Mutating a minibinder against a PepSY domain-containing protein

The target was a PepSY domain-containing protein from Paenibacillus.

Target sequence: MKKIYLILLMAVSITVIYQLHKPTIREDKAILKAKEYVNVINEKKSTGFHINRVTYCLLDNDTVWNRIIGSRQWTVMVDGVSVEINAYTGEFVRMIFPLDGVITELPK

Starting binder sequence: DEFGIEFTPEEKELVEEVIRTVARKRGEKAAESAVLFIRKLFKMLREYKDSPRDEEVREYAFDRLKKILAAA

The two are predicted to dock like this:
């Protein structure tokens, strides 16, 4: 039996187990981050979104495959704006304005 | 429909009217962002479909659609 195949199998198994157990940020932190990102838009774009109008928070794309590849996201609905947040880091992913397009980077 | 959610004819008409109106009044770019937002509303409906909050979430989603239509 070739030792290299055992080493590769062990490495893959450890990686999968690690990814399956990788914690996400909690719902309350996801909401806080979403409010922060909408507030950045309010400051930089002079908009008036009400950051205290968080209506729903959903852990999106929560499948076994997405847990392994690390692609899960929080979606937070803030005053009619959809904010997507990396479920593992809390980093901004994108924001969807129903009539005004999509942004993938926060303004400076 | 694509999310396994059954809609009344009235609900289907509202969704179509929102997309059509946004495309007509605001253009294709705005219609594209509206479609993305509507897809998020439908994912939310699917997530809560069998929960005690199913009716609350459905009411929110369609109220939001009416607000988009009014703002267009």
């Amino acid at each position: 039996m070739k030792k290299i195949y055992l080493i590769l199998l062990m490495a893959v198994s450890i990686t999968v187990i690690y990814q399956l157990h990788k914690p996400t940020i909690r719902e309350d932190k996801a909401i806080l981050k979403a409010k922060e990102y909408v507030n950045v838009i309010n400051e930089k774009k002079s908009t008036g979104f009400h950051i205290n109008r968080v209506t729903y928070c959903l852990l999106d794309n929560d499948t076994v495959w997405n847990r392994i590849i690390g692609s899960r996201q929080w979606t937070v609905m803030v005053d009619g704006v959809s904010v997507e947040i990396n479920a593992y880091t809390g980093e901004f992913v994108r924001m969807i304005f129903p009539l005004d397009g999509v942004i993938t980077e926060l303004p400076k | 429909d694509e999310f396994g959610i059954e809609f009344t004819p009235e609900e289907k008409e509202l969704v179509e009217e929102v997309i059509r109106t946004v495309a007509r009044k605001r253009g294709e770019k705005a219609a594209e962002s509206a479609v993305l937002f509507i897809r998020k509303l439908f994912k939310m409906l699917r997530e809560y479909k069998d929960s005690p909050r199913d009716e609350e979430v459905r009411e929110y989603a369609f109220d939001r659609l009416k607000k988009i239509l009014a703002a267009a």

All structures and binding effects described here came from computation, and none was measured.

The first variant combined E47Y in the binder's second helix with V57I in its third, and it scored above the starting design. Glu47 had rested against the target's Leu58, and Tyr47 reached Leu59 as well, while Ile57 kept the valine's contact with target Tyr56. Binder Tyr48 gained a hydrogen bond to the backbone of target Cys57 and binder Glu56 gained one to Tyr56, although binder Lys40 lost its bond to target Thr75. Larger nonpolar surfaces plausibly suited this strand, but neither mutation could be credited alone. Both were carried forward in the incumbent, the best design so far.

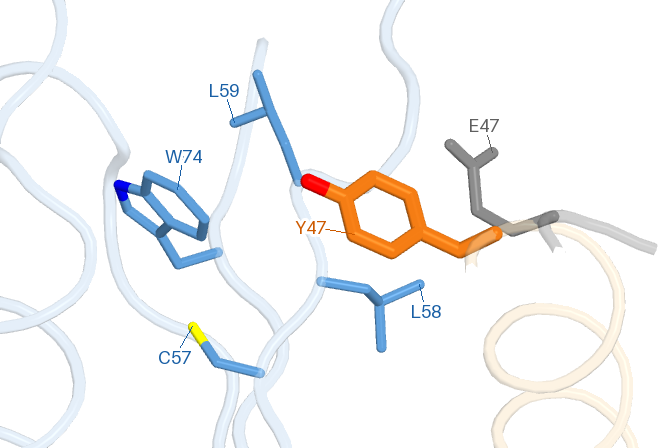
E47Y is shown with the old side chain in gray, the new one in orange, and target Cys57, Leu58, Leu59 and Trp74 in blue. Only one of the repeated predictions is pictured each time, with dashes for its possible hydrogen bonds; the description keeps to bonds found in a majority of the models.

A34V and R46A, both in the second helix, together gave a predicted loss and were dropped. Val34 preserved the alanine's backbone hydrogen bond with target Pro98 and added packing against that proline. Position 46 had no lasting target contact in either form. Elsewhere, binder Phe37 lost touch with target Val81, and binder Glu56 lost its bond to target Tyr56. The branched valine may have crowded the target loop, though removing the arginine could also have mattered.

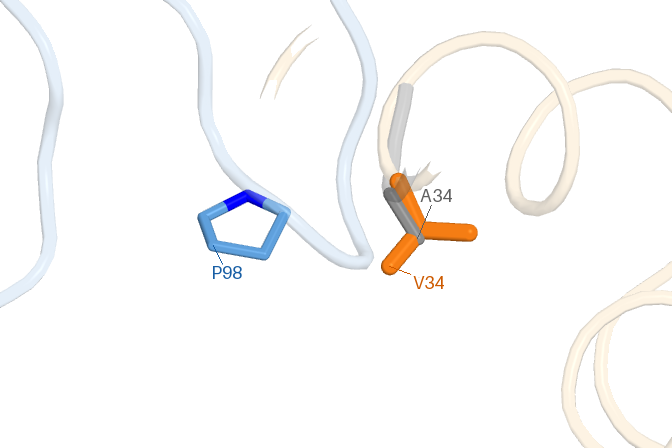
A34V is shown beside target Pro98.

With M44A, in the second helix, predicted affinity increased. Met44 had lain against target Tyr56 and Leu58, whereas alanine reached only Tyr56. Binder Arg53 exchanged its contact with Tyr56 for a hydrogen bond to the backbone of target Thr55, while binder Phe37 and Glu56 lost their links to target Val81 and Tyr56, respectively. A smaller side chain may have let the helix settle more comfortably against the strand, even at the price of some contacts. Ala44 joined the incumbent.

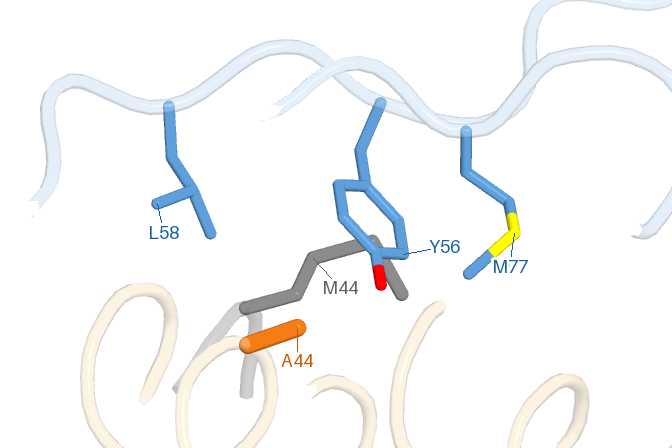
M44A is shown with target Tyr56, Leu58 and Met77.

The variant carrying Y60F, in the third helix, was predicted to bind more weakly. Phenylalanine met the same target residues as tyrosine, namely Thr55, Tyr56 and Met77. Binder Phe37 regained target Val81, but the hydrogen bond from binder Tyr48 to target Cys57 disappeared. The two side chains differ only by a hydroxyl, so that group perhaps helped position this part of the interface indirectly. Tyr60 stayed.

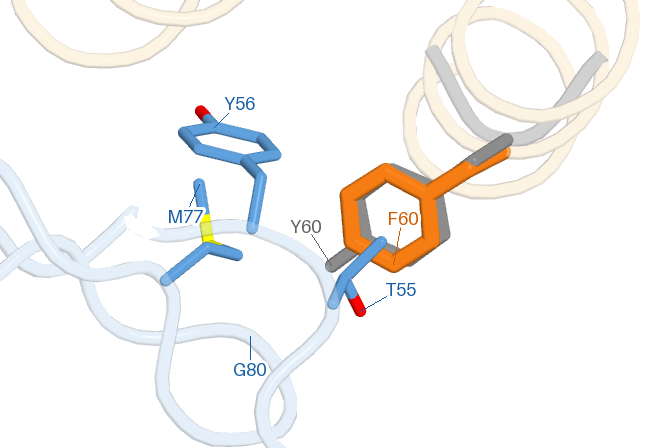
Y60F is shown with target Thr55, Tyr56, Met77 and Gly80.

Y48A, in the second helix, scored below the incumbent. Tyr48 had both leaned on target Tyr56 and hydrogen-bonded to the backbone of Cys57, and alanine kept no stable contact at all. A new contact between binder Ser33 and target Leu99 evidently did not compensate. Tyrosine, which was retained, probably suited this site because its ring could cover a nonpolar neighbor while its hydroxyl reached the strand's backbone.

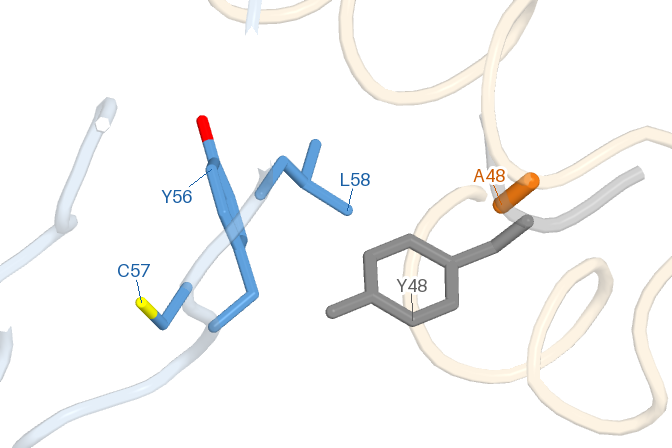
Y48A is shown with target Tyr56, Cys57 and Leu58.

Pairing R26K in the first helix with A44F in the second produced a large predicted loss, and neither was kept. Arg26 had grazed target Leu99 and Asp100, which lysine did not steadily reach. Where Ala44 had met only target Tyr56, phenylalanine also pressed against Cys57, Leu58, Thr75 and Met77, and binder Arg53 lost its bond to target Thr55. Given the earlier result for M44A, these extra contacts may have represented crowding, although the share due to R26K was unknown.

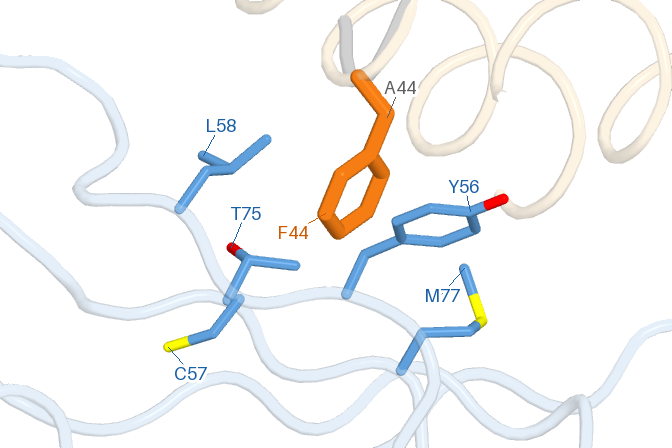
A44F is shown among target Tyr56, Cys57, Leu58, Thr75 and Met77.

L41I, in the second helix, left predicted affinity about the same. Both isomers only brushed target Tyr56 and Met77, so moving the branch point apparently mattered little at such a light contact. The incumbent kept Leu41.

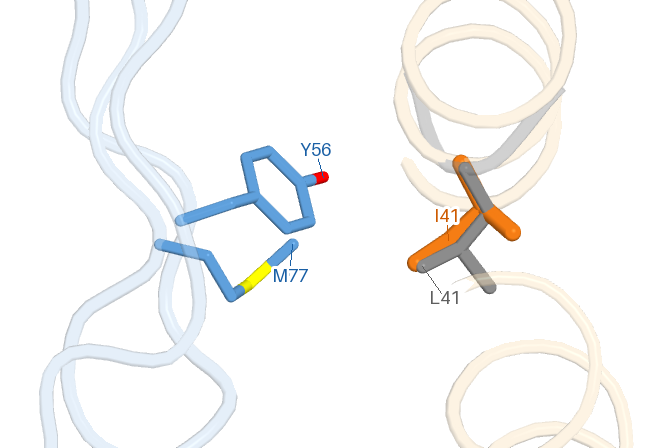
L41I is shown near target Tyr56 and Met77.

Y60Q, in the third helix, was expected to hurt binding and was not adopted. Glutamine held on to target Thr55 but gave up Tyr56 and Met77, while binder Phe37 and Arg64 picked up contacts with target Val81 and Gly80, respectively. A flexible amide was probably a poor substitute for a ring against aromatic and sulfur-containing side chains. Taken with Y60F, this suggested that both the ring and the hydroxyl of Tyr60 were useful.

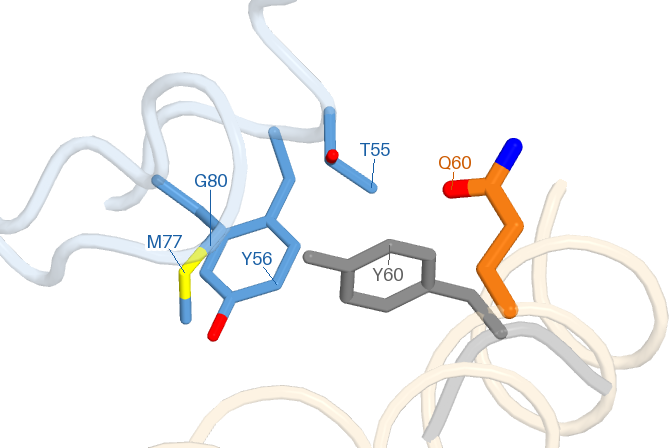
Y60Q is shown with target Thr55, Tyr56, Met77 and Gly80.

A71E, near the end of the third helix, scored level with the incumbent and was left behind. Alanine and glutamate each made only glancing contact with target Leu99, so the added charge could presumably remain in solvent.

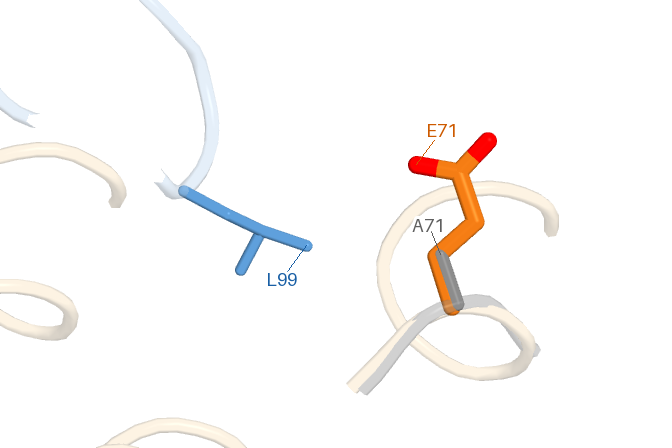
A71E is shown near target Leu99.

Predicted affinity decreased with R26Y in the first helix. Arginine had lightly touched target Leu99 and Asp100, whereas tyrosine skimmed only Leu99. A positive charge near the aspartate may have been helpful even without a salt bridge, though such faint contacts offered limited evidence. The earlier lysine could not settle the question, because it had come with A44F. Arg26 remained.

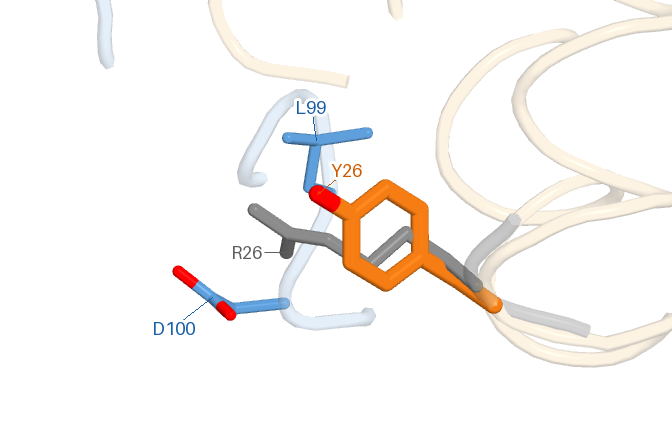
R26Y is shown near target Leu99 and Asp100.

R64Q, in the third helix, brought a predicted gain and entered the incumbent. Arg64 had been in marginal contact with target Gly80 and Pro98, and glutamine just reached Gly80. Elsewhere, binder Lys40 recovered its hydrogen bond to target Thr75. A shorter, neutral side chain may have sat more easily beside these uncharged loop residues, but the local contacts did not clearly explain the gain.

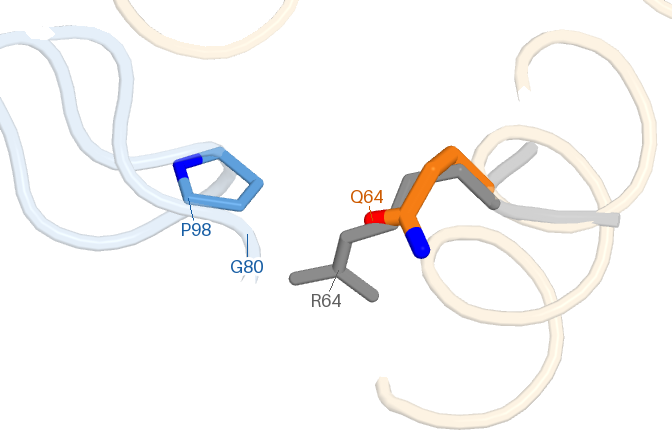
R64Q is shown near target Gly80 and Pro98.

E17D, in the first helix, made no appreciable difference to predicted binding. Neither residue engaged the target steadily and the charge was conserved, which probably accounted for the tolerance. Glu17 was kept.

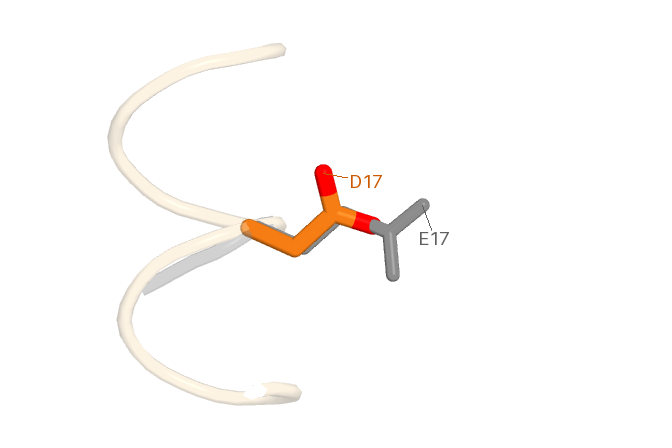
E17D is shown with no target residue close enough to be drawn.

The variant with F37Y, in the second helix, scored below the incumbent. Phe37 had nestled among target Met77, Gly80, Ser82, Ile96 and Pro98. Tyrosine traded Ser82 for Phe97 and formed a hydrogen bond to the backbone of Gly80, but the bonds from binder Lys40 to target Thr75 and from binder Tyr48 to target Cys57 were lost. Accommodating the hydroxyl in this largely nonpolar patch may have shifted the helix, costing more than the new bond returned. Phe37 stayed.

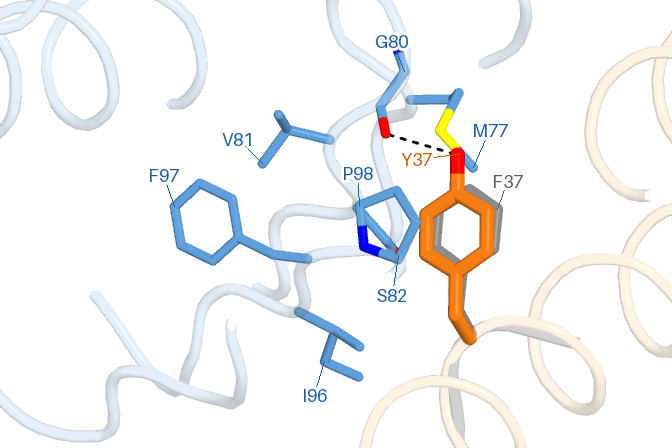
F37Y is shown among target Met77, Gly80, Val81, Ser82, Ile96, Phe97 and Pro98.

A34V in the second helix and Y60F in the third were then combined, and this variant was predicted to bind far more weakly. Valine again added packing against target Pro98, and Phe60 kept the tyrosine's partners. Binder Ser33 gained a bond to the Pro98 backbone, while binder Lys40 and Tyr48 lost theirs to target Thr75 and Cys57. The loss exceeded that of Y60F alone, hinting that valine added a penalty, although the incumbent had changed in between. Both mutations were discarded.

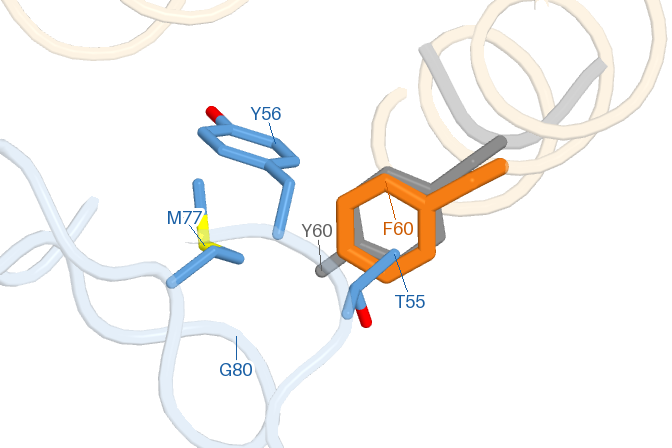
Y60F is shown beside target Thr55, Tyr56, Met77 and Gly80.

L69K, in the third helix, was expected to help binding and became part of the incumbent. Neither leucine nor lysine had a persistent contact with the target, so the interface did not explain the result. Lysine may simply have suited that part of the binder's own surface better.

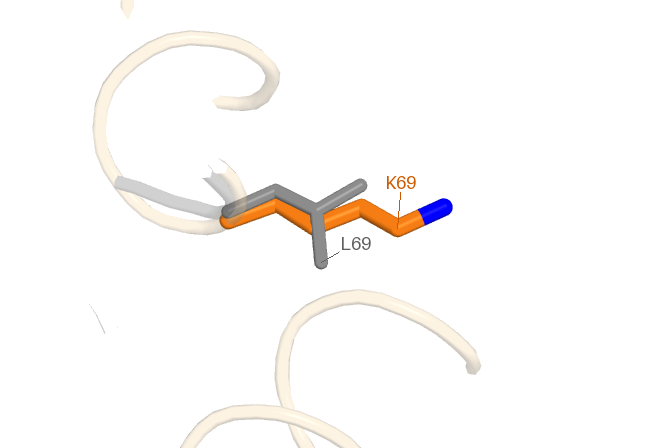
L69K is shown with no target residue near enough to be drawn.

S33Q, in the second helix, led to a predicted loss. Ser33 had hydrogen-bonded to the backbone of target Phe97 and Gly101, whereas glutamine merely lay against Gly101. The backbone bond between binder Ala34 and target Pro98 also vanished, as did the packing of binder Lys40 against target Glu84, although binder Phe37 gained contact with Phe97. The short serine probably allowed a close approach to the loop that glutamine prevented, and it was retained.

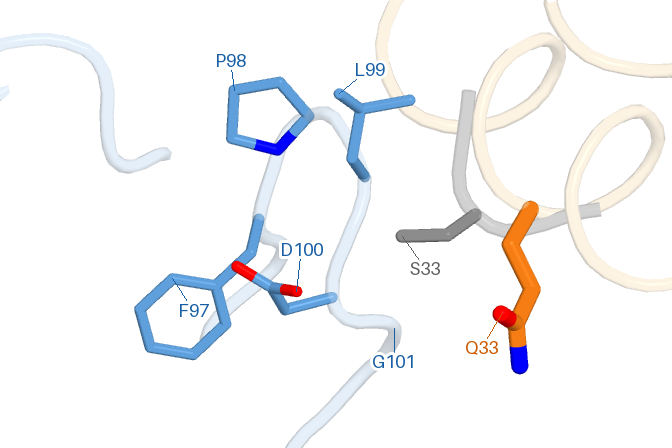
S33Q is shown with target Phe97, Pro98, Leu99, Asp100 and Gly101.

With Y47K, in the second helix, predicted affinity was essentially unchanged. Lysine maintained the tyrosine's contact with target Leu58 and added a hydrogen bond to the backbone of Leu59. Meanwhile, binder Tyr48 lost its bond to target Cys57, and binder Tyr60 lost contact with target Tyr56. These changes may have roughly cancelled, and Tyr47 stayed.

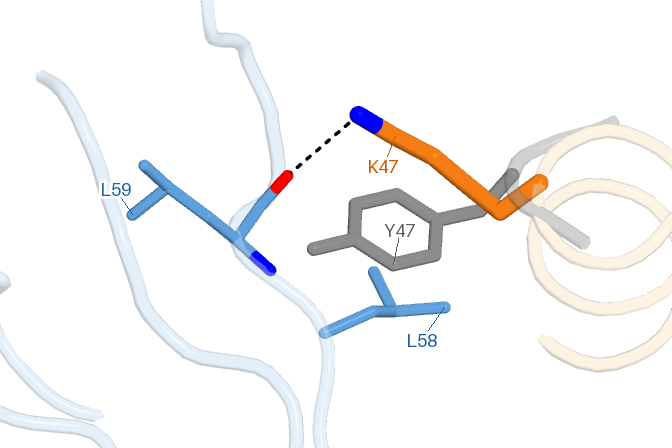
Y47K is shown with target Leu58 and Leu59.

The best design overall carried M44A, E47Y, V57I, R64Q and L69K. It scored far above the starting design, and its interface was predicted with confidence.

Final binder sequence: DEFGIEFTPEEKELVEEVIRTVARKRGEKAAESAVLFIRKLFKALRYYKDSPRDEEIREYAFDQLKKIKAAA

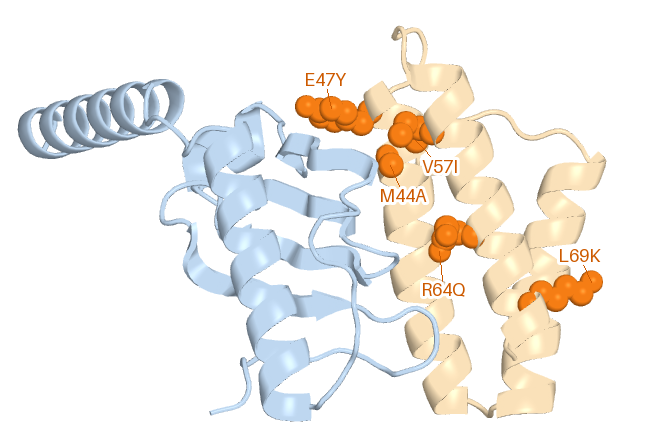
The whole final complex is shown with the target in pale blue, the binder in pale orange, and the side chains that differ from the start as orange spheres.

The predictions favored a binder whose second helix carried most of the interface. At the target loop from Phe97 to Gly101, they favored small binder residues, Ser33 and Ala34, that made hydrogen bonds to the backbone. Beside them, binder Phe37 supplied an unsubstituted aromatic ring for the patch around target Met77, Ile96 and Pro98. Binder Val22, Leu36 and Ile68 added nonpolar contacts, while binder Lys40 formed salt bridges with target Asp60 and Glu84, and binder Lys43 with Asp60. These supporting positions were never mutated, so their preferences remained untested.

Along the target strand from Thr55 to Leu59, the predictions favored a small residue at binder position 44 and tyrosines at 48 and 60, with binder Ile57 against target Tyr56 and binder Arg53 bonded to the backbone. Position 47 accepted either tyrosine or lysine against target Leu58. Toward the binder's periphery, they preferred arginine to tyrosine at 26, glutamine to arginine at 64, and lysine to leucine at 69. They disfavored extra bulk at 33, at 44 and possibly at 34, a hydroxyl on Phe37, and the replacements tried for Tyr48 and Tyr60, even when such changes created new contacts.